Editing a minibinder against a RelE/StbE toxin

The target was a bacterial mRNA interferase of the RelE/StbE family, the toxin of a type II toxin-antitoxin system. The binding site lay across several of its strands, where hydrophobic side chains formed a patch bordered by charged and polar ones.

Target sequence: MILSGTLSAVIKYKIFLSRSSEKALKKIPKHDLRRVLAKLESLKIDPFPDGCKKLEGEAHAFRVRVGVYRIIYDVIGTNLIIFVLKIAHRKEVYR

The starting minibinder, 92 residues long: ESFADHMSPEERRRILAAGRRFLARAARPLSPRQRRALRGFSGDPGRMARFTIAGNEESDVEMHRLIRRLSPRLDPAAMDVVLSYYEFIKSQ

Predicted starting complex, target first:
Amino acid sequence: MILSGTLSAVIKYKIFLSRSSEKALKKIPKHDLRRVLAKLESLKIDPFPDGCKKLEGEAHAFRVRVGVYRIIYDVIGTNLIIFVLKIAHRKEVYR
Amino acid sequence: ESFADHMSPEERRRILAAGRRFLARAARPLSPRQRRALRGFSGDPGRMARFTIAGNEESDVEMHRLIRRLSPRLDPAAMDVVLSYYEFIKSQ
Repeated sequence: MILSGTLSAVIKYKIFLSRSSEKALKKIPKHDLRRVLAKLESLKIDPFPDGCKKLEGEAHAFRVRVGVYRIIYDVIGTNLIIFVLKIAHRKEVYR
Repeated sequence: ESFADHMSPEERRRILAAGRRFLARAARPLSPRQRRALRGFSGDPGRMARFTIAGNEESDVEMHRLIRRLSPRLDPAAMDVVLSYYEFIKSQ
């Protein structure tokens, strides 16, 4: 039952949103919001998906894109937490 | 002081008292060892409440730093209590 053992070893993270990320989500149009939320759910299983990038100059921060938005987050592996630092339009992320 | 400019001192005290009661209840299922690990956090729950009330980018950075500092000392269940406290304060 190698597949069963492999599946039982799958780690699932919990999403924790910063206050600013919560505020940002409220401003995102509904269509884009669904995509952002779906990406957040997928990070729970795969916190380092293809296309994620380590953010220069910030310790412990990674970035993934969802359309014109970026999710900036930290993976706190000892506690199985994804701390979402910021969710922003691509121009705000470059600032 | 600047963290709660939009909040009266009475309202701040009420939220902090409710937060202490919430934390005591949320920590109840934890083992004695887990509760001991939380005492460093629970000794100043007002600090986390102040960051949550302020809600700006600087307070988010400080919250992140605090959670990172606690991370090596807390197992997932104990950290869940810390995060639950944060969510409770945000809902007030």

The target's Phe16, Ile76, Ile81, Phe83 and Leu85 made up the patch, with Asp74 beside them and Arg19, Ser20, Glu22 and Lys23 on a neighboring helix. The binder covered this surface mainly with its third and fourth helices. None of these binders was made or assayed, so every structure and outcome is a prediction. Each mutant was built from the best design so far, called the parent, and compared with it.

The first mutant was D60Y/H64W/L83V. The binder's Asp60 had hydrogen-bonded to target Arg19 and Ser20, its His64 to target Asp74, and its Leu83 had rested on target Phe16 and Ile81. Predicted affinity fell sharply. The tryptophan still bonded to Asp74, but the tyrosine lost the aspartate's hydrogen bonds and the shorter valine no longer reached Ile81. Either loss could have contributed.

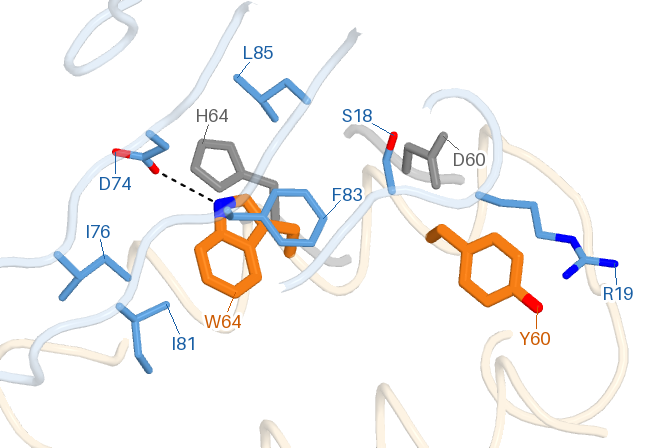
H64W and D60Y near target Arg19, Asp74 and Phe83, with old side chains gray, new ones orange and target residues blue. Here and below, any dashes link polar atoms that lie close in one sampled model; the text goes by what most predictions agree on, which may be fewer bonds.

T52V changed a threonine in the binder's second helix that had no lasting contact with the target. Predicted affinity increased, and this mutant became the parent. The valine's backbone hydrogen-bonded to target Arg19. Valine resembles threonine in shape but lacks the hydroxyl, so it may have helped by altering how the helix sat.

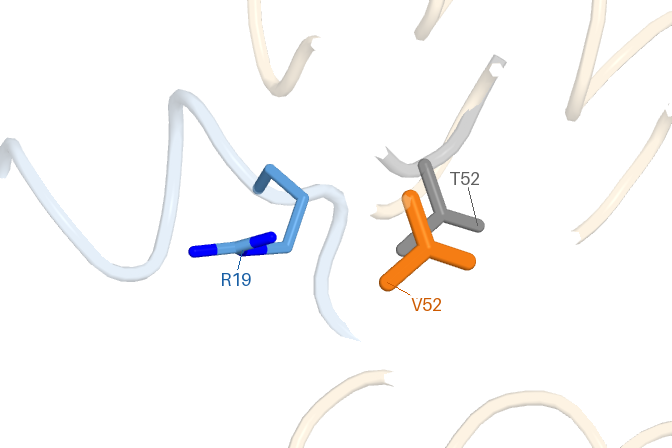
T52V beside target Arg19.

G55R replaced a binder loop glycine whose backbone had hydrogen-bonded to target Lys23. The mutant was predicted to bind much more weakly and could not be placed reliably on the target. Glycine permits backbone angles that other residues resist, and the loop may have needed them.

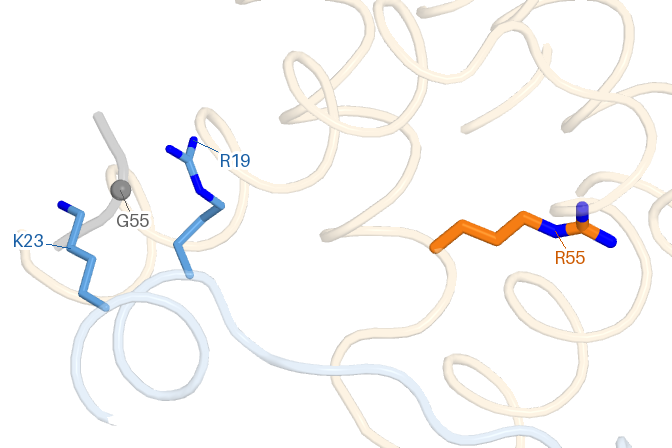
G55R overlaid on the parent's pose, near target Arg19 and Lys23.

In H64Q/P76S/Y85L, the binder's His64 had bonded to target Asp74 while lying against Phe83 and Leu85. Its Pro76 had only grazed target Thr78 and Asn79, and its Tyr85 had no regular partner. Predicted affinity rose, and all three edits were carried forward. The glutamine kept the histidine's contacts and added a hydrogen bond to the backbone of target Ala59, while the other two positions gained nothing. Elsewhere, binder Ile67 reached target Ile76, and the backbone bonds from binder Val52 and Gly55 disappeared. A flexible amide plausibly suited this partly polar spot, though its effect was not isolated.

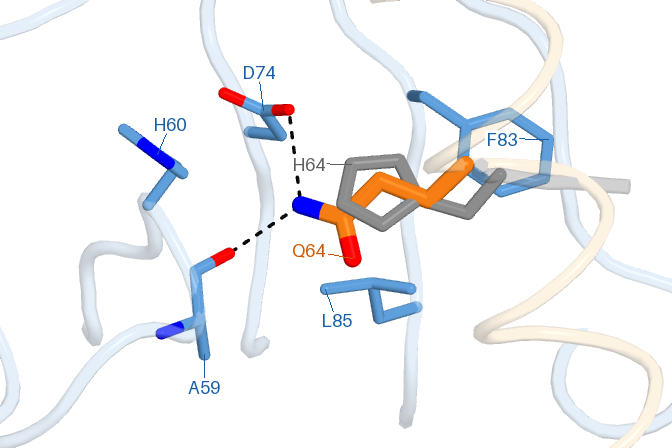
H64Q among target Ala59, Asp74, Phe83 and Leu85.

G55T altered the binder's loop glycine, which now only brushed target Arg19, Ser20 and Lys23. A large decrease in predicted affinity followed. The binder shifted, and its Glu57 lost a salt bridge to target Lys86. As with arginine, adding a side chain may have distorted the loop.

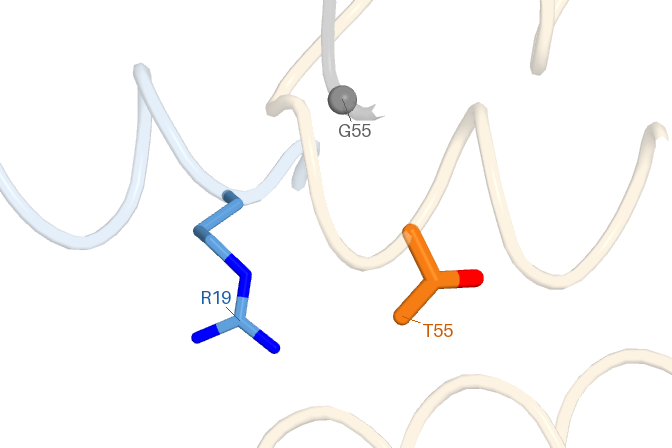
G55T near target Arg19, with the parent overlaid on the new pose.

K90Y replaced a lysine in the binder's fourth helix that had formed a salt bridge with target Glu22 and hydrogen bonds with target Leu17 and Arg19. Predicted affinity fell steeply, and no dependable complex emerged. Tyrosine cannot supply the positive charge that paired with Glu22, a likely reason for the loss.

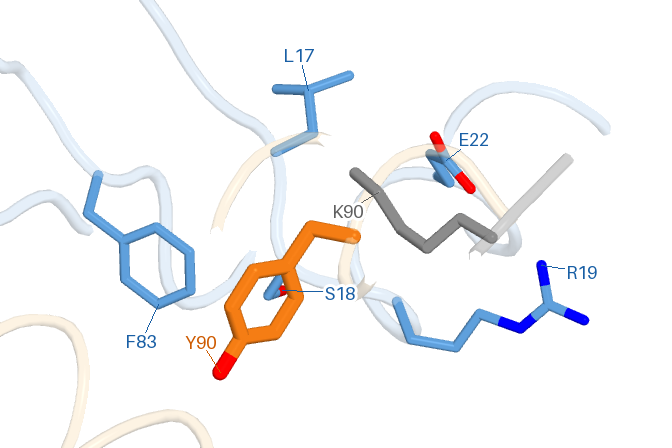
K90Y overlaid on the parent's pose, near target Leu17, Arg19 and Glu22.

V52T/Q64G/M79I changed the binder's Val52, which had touched target Arg19, its Gln64, bonded to target Ala59 and Asp74, and its Met79, which lay on target Asn79 and Ile81. This mutant was predicted to bind far more weakly. Isoleucine kept the methionine's partners, but threonine lost hold of Arg19 and glycine gave up the glutamine's hydrogen bonds and most of its packing, probably leaving a gap.

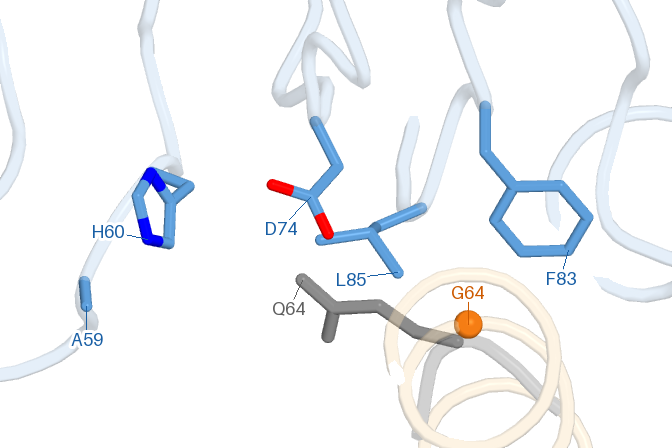
Q64G among target Ala59, Asp74, Phe83 and Leu85.

E1D shortened the binder's first residue, which had no stable contact with the target. Predicted affinity was essentially unchanged, and the parent stayed. The aspartate kept the charge and likewise found no partner.

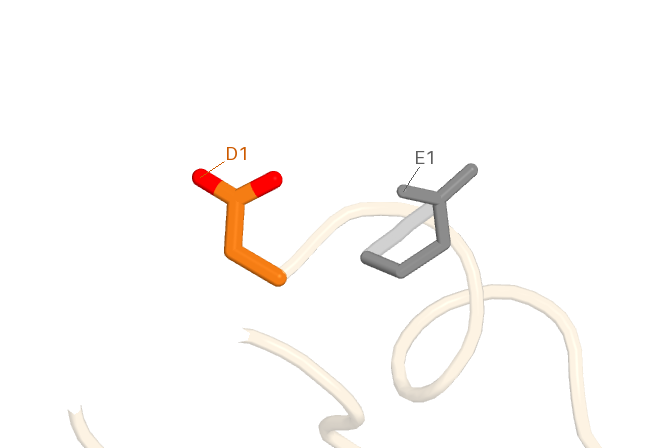
E1D with the parent overlaid on the new pose and no target residue close enough to draw.

D80E/L83A/K90L ran along the binder's fourth helix, where Asp80 had paired with target Lys14, Leu83 had covered target Phe16 and Ile81, and Lys90 had paired with target Glu22. Predicted affinity decreased greatly. The binder's placement was too uncertain to read contacts from, but a smaller hydrophobic side chain and a missing positive charge were both plausible causes.

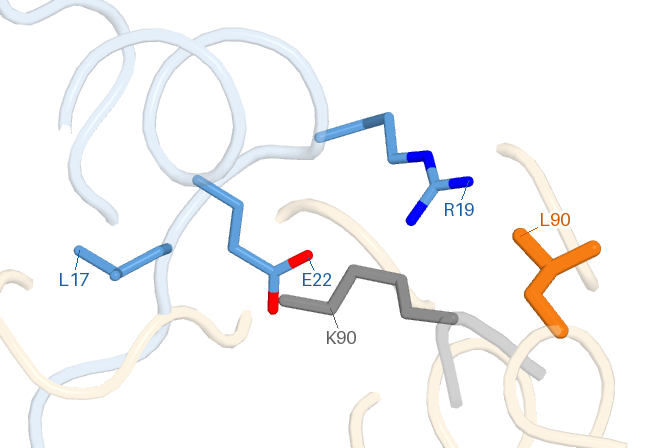
K90L overlaid on the parent's pose, near target Leu17, Arg19 and Glu22.

Q64L/S71Q/L74N involved the binder's Gln64, bonded to target Ala59 and Asp74, and its Ser71 and Leu74, both bonded to target Asn79, the leucine through its backbone. Much weaker binding was predicted, with no clear bound arrangement. A leucine side chain cannot hydrogen-bond to Asp74, though the other edits may also have mattered.

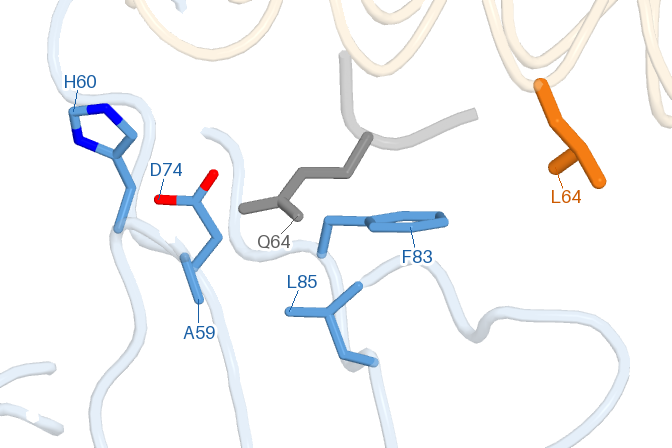
Q64L overlaid on the parent's pose, near target Ala59, Asp74 and Phe83.

In E57K/D75V/K90L, the binder's Glu57 had formed salt bridges with target Lys86 and Arg95, its Asp75 had skimmed target Asn79, and its Lys90 had paired with target Glu22. Predicted affinity fell heavily, leaving no trustworthy pose. A lysine facing positive target residues would probably be repelled, and leucine could not pair with Glu22.

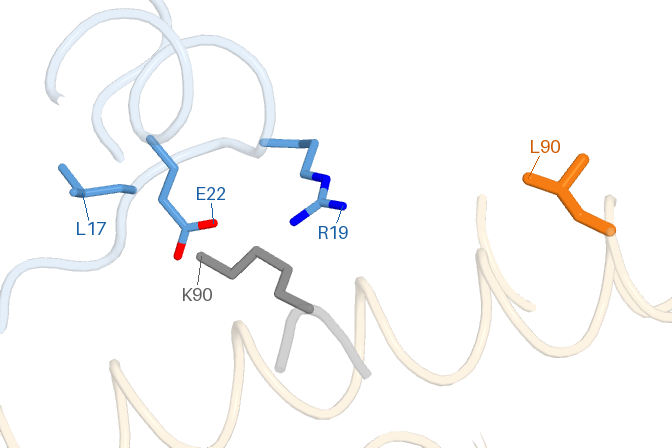
K90L from this mutant on the parent's pose, beside target Leu17, Arg19 and Glu22.

L83K changed only the binder leucine that lay against target Phe16 and Ile81. The mutant was predicted to bind far more weakly, and its position on the target was unresolved. Burying a charge against hydrophobic side chains is costly, which likely explained the result.

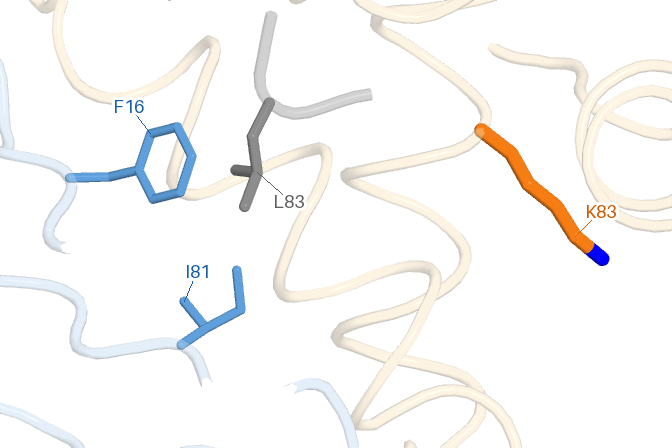
L83K overlaid on the parent's pose, beside target Phe16 and Ile81.

P45L/N56D/M63I altered the binder's Pro45 and Asn56, neither in regular contact with the target, and its Met63, which rested on target Phe83. It was predicted to bind more tightly and became the parent. The isoleucine stayed on Phe83, and the other new residues still lacked partners. Binder Tyr86 gained packing against target Phe16 and a hydrogen bond to the backbone of target Leu17, and binder Val52 regained its bond to target Arg19, although binder Asp60 and Leu74 lost hydrogen bonds. The interface seemed to have resettled, with no single edit clearly responsible.

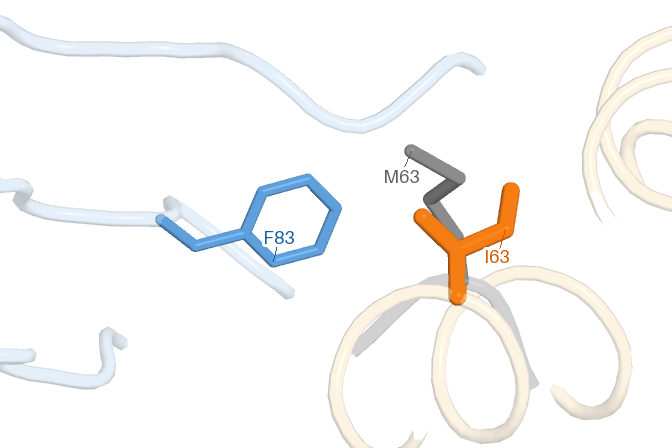
M63I against target Phe83.

In I63V/S71H/Y86Q, the binder's Ile63 had touched target Phe83, its Ser71 had bonded to target Thr78 and Asn79, and its Tyr86 had lain against target Phe16 and Phe83. Predicted affinity decreased. Valine and histidine preserved their predecessors' contacts, whereas glutamine kept only the bond to target Leu17. The lost aromatic packing was a likely cause, though binder Ile67 also left target Ile76.

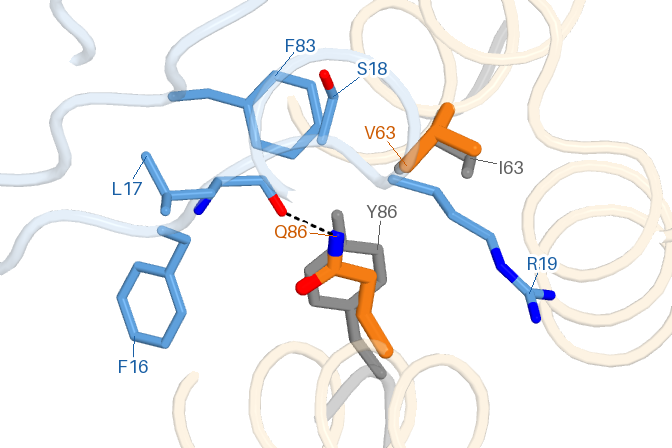
Y86Q and I63V near target Phe16, Leu17 and Phe83.

Q64F/S71A/A78S replaced the binder's Gln64, bonded to target Asp74, its Ser71, bonded to target Thr78 and Asn79, and its Ala78, which had no consistent contact. Predicted affinity dropped sharply. Phenylalanine packed where glutamine had, but neither it nor the new alanine kept the hydrogen bonds, suggesting that packing alone was a poor substitute.

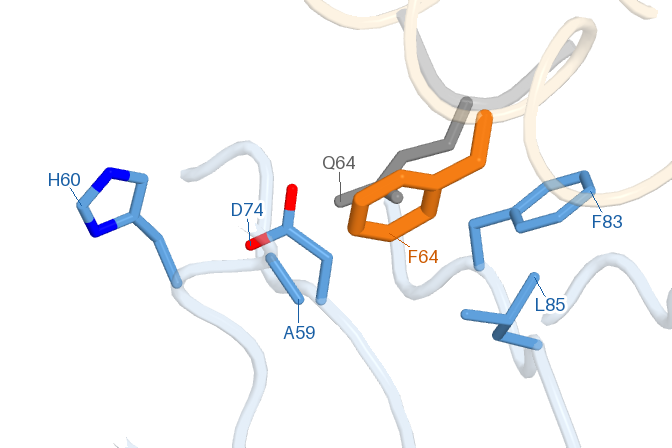
Q64F among target Asp74, Phe83 and Leu85.

Q64I/L83R/E87R changed the same glutamine, the binder's Leu83 on target Phe16 and Ile81, and its Glu87, which touched Phe16 close to the like-charged target Glu22. The fall in predicted affinity was large. Isoleucine lost the bond to target Asp74. Binder Arg83 left Ile81 and reached target Lys14 and the backbone of target Ile15, while binder Arg87 found no steady partner. The new contacts apparently could not offset the losses.

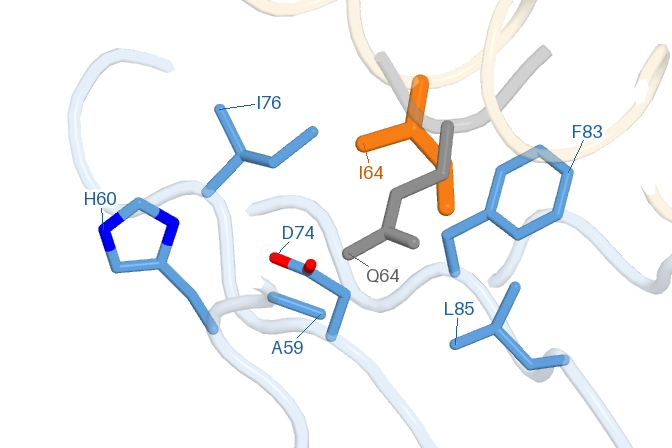
Q64I among target Asp74, Ile76, Phe83 and Leu85.

I63V, this time alone, trimmed the binder isoleucine on target Phe83. Predicted affinity held about level, and the parent was retained. Valine still reached the ring, which suggested that the decrease with I63V/S71H/Y86Q involved one or both of the other edits.

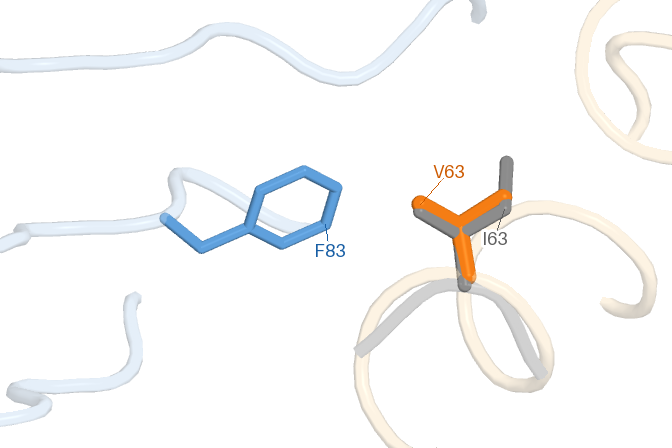
I63V against target Phe83.

E87K reversed the charge of the binder glutamate that lay on target Phe16 near target Glu22. The mutant was predicted to bind more weakly. Lysine kept the Phe16 contact and removed the pairing of like charges, and binder Asp80 gained a salt bridge to target Lys14, so the contacts did not explain the decrease.

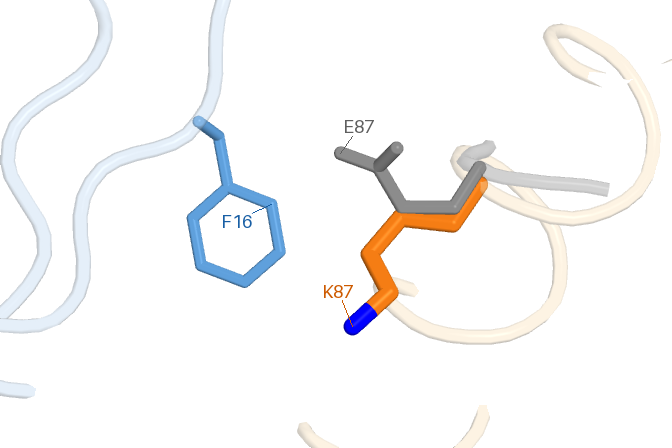
E87K beside target Phe16.

Q64D/E87W/K90F replaced the binder's Gln64, bonded to target Asp74, its Glu87, on target Phe16, and its Lys90, paired with target Glu22. Predicted affinity decreased steeply. Both aromatic residues packed against the target, but the Glu22 salt bridge was gone, the new aspartate put a negative charge beside Asp74, and binder Tyr86 left target Phe16 and Phe83. Any of these could have hurt.

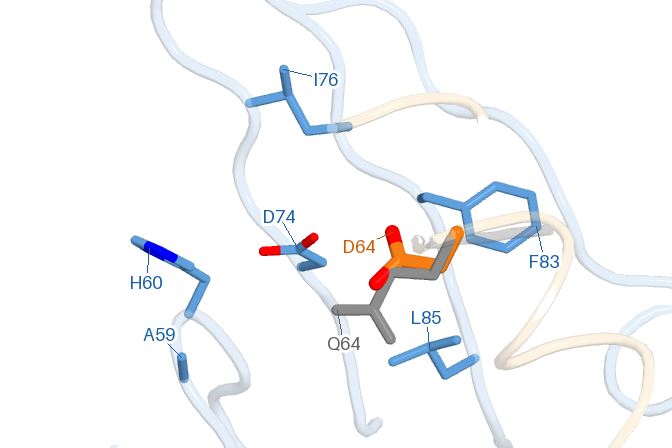
Q64D among target Asp74, Ile76, Phe83 and Leu85.

The best design overall carried P45L/T52V/N56D/M63I/H64Q/P76S/Y85L. It had a confidently modelled interface and was predicted to bind far more tightly than the starting design.

Its sequence: ESFADHMSPEERRRILAAGRRFLARAARPLSPRQRRALRGFSGDLGRMARFVIAGDEESDVEIQRLIRRLSPRLDSAAMDVVLSLYEFIKSQ

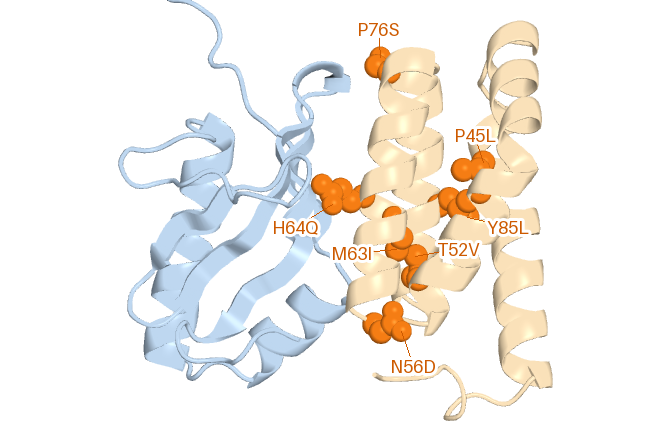
The whole final complex, with the target pale blue, the binder pale orange and side chains that differ from the start as orange spheres.

The predictions favored a binder that covered the target's Phe16, Ile76, Ile81 and Phe83 with hydrophobic side chains: isoleucine or valine at binder position 63, isoleucine at 67, leucine at 83 and probably an aromatic ring at 86. Around that center they favored matched polar partners, with binder Gln64 on target Asp74 and binder Lys90 on target Glu22. Binder Glu57, Asp60 and Ser71 completed the rim against target Lys86, Ser20 and Asn79 respectively. Binder Arg68 also paired with target Asp74, although it, like Ile67, was never varied. At the edge, the binder did better with valine at 52 and glycine at 55.

Single edits argued against replacing the binder's Gly55, putting lysine at 83 or 87, or trading Lys90 for tyrosine. Combined edits pointed, less certainly, against glycine or bulky, hydrophobic or acidic residues at 64, where the predictions favored a neutral, medium-sized hydrogen-bond donor.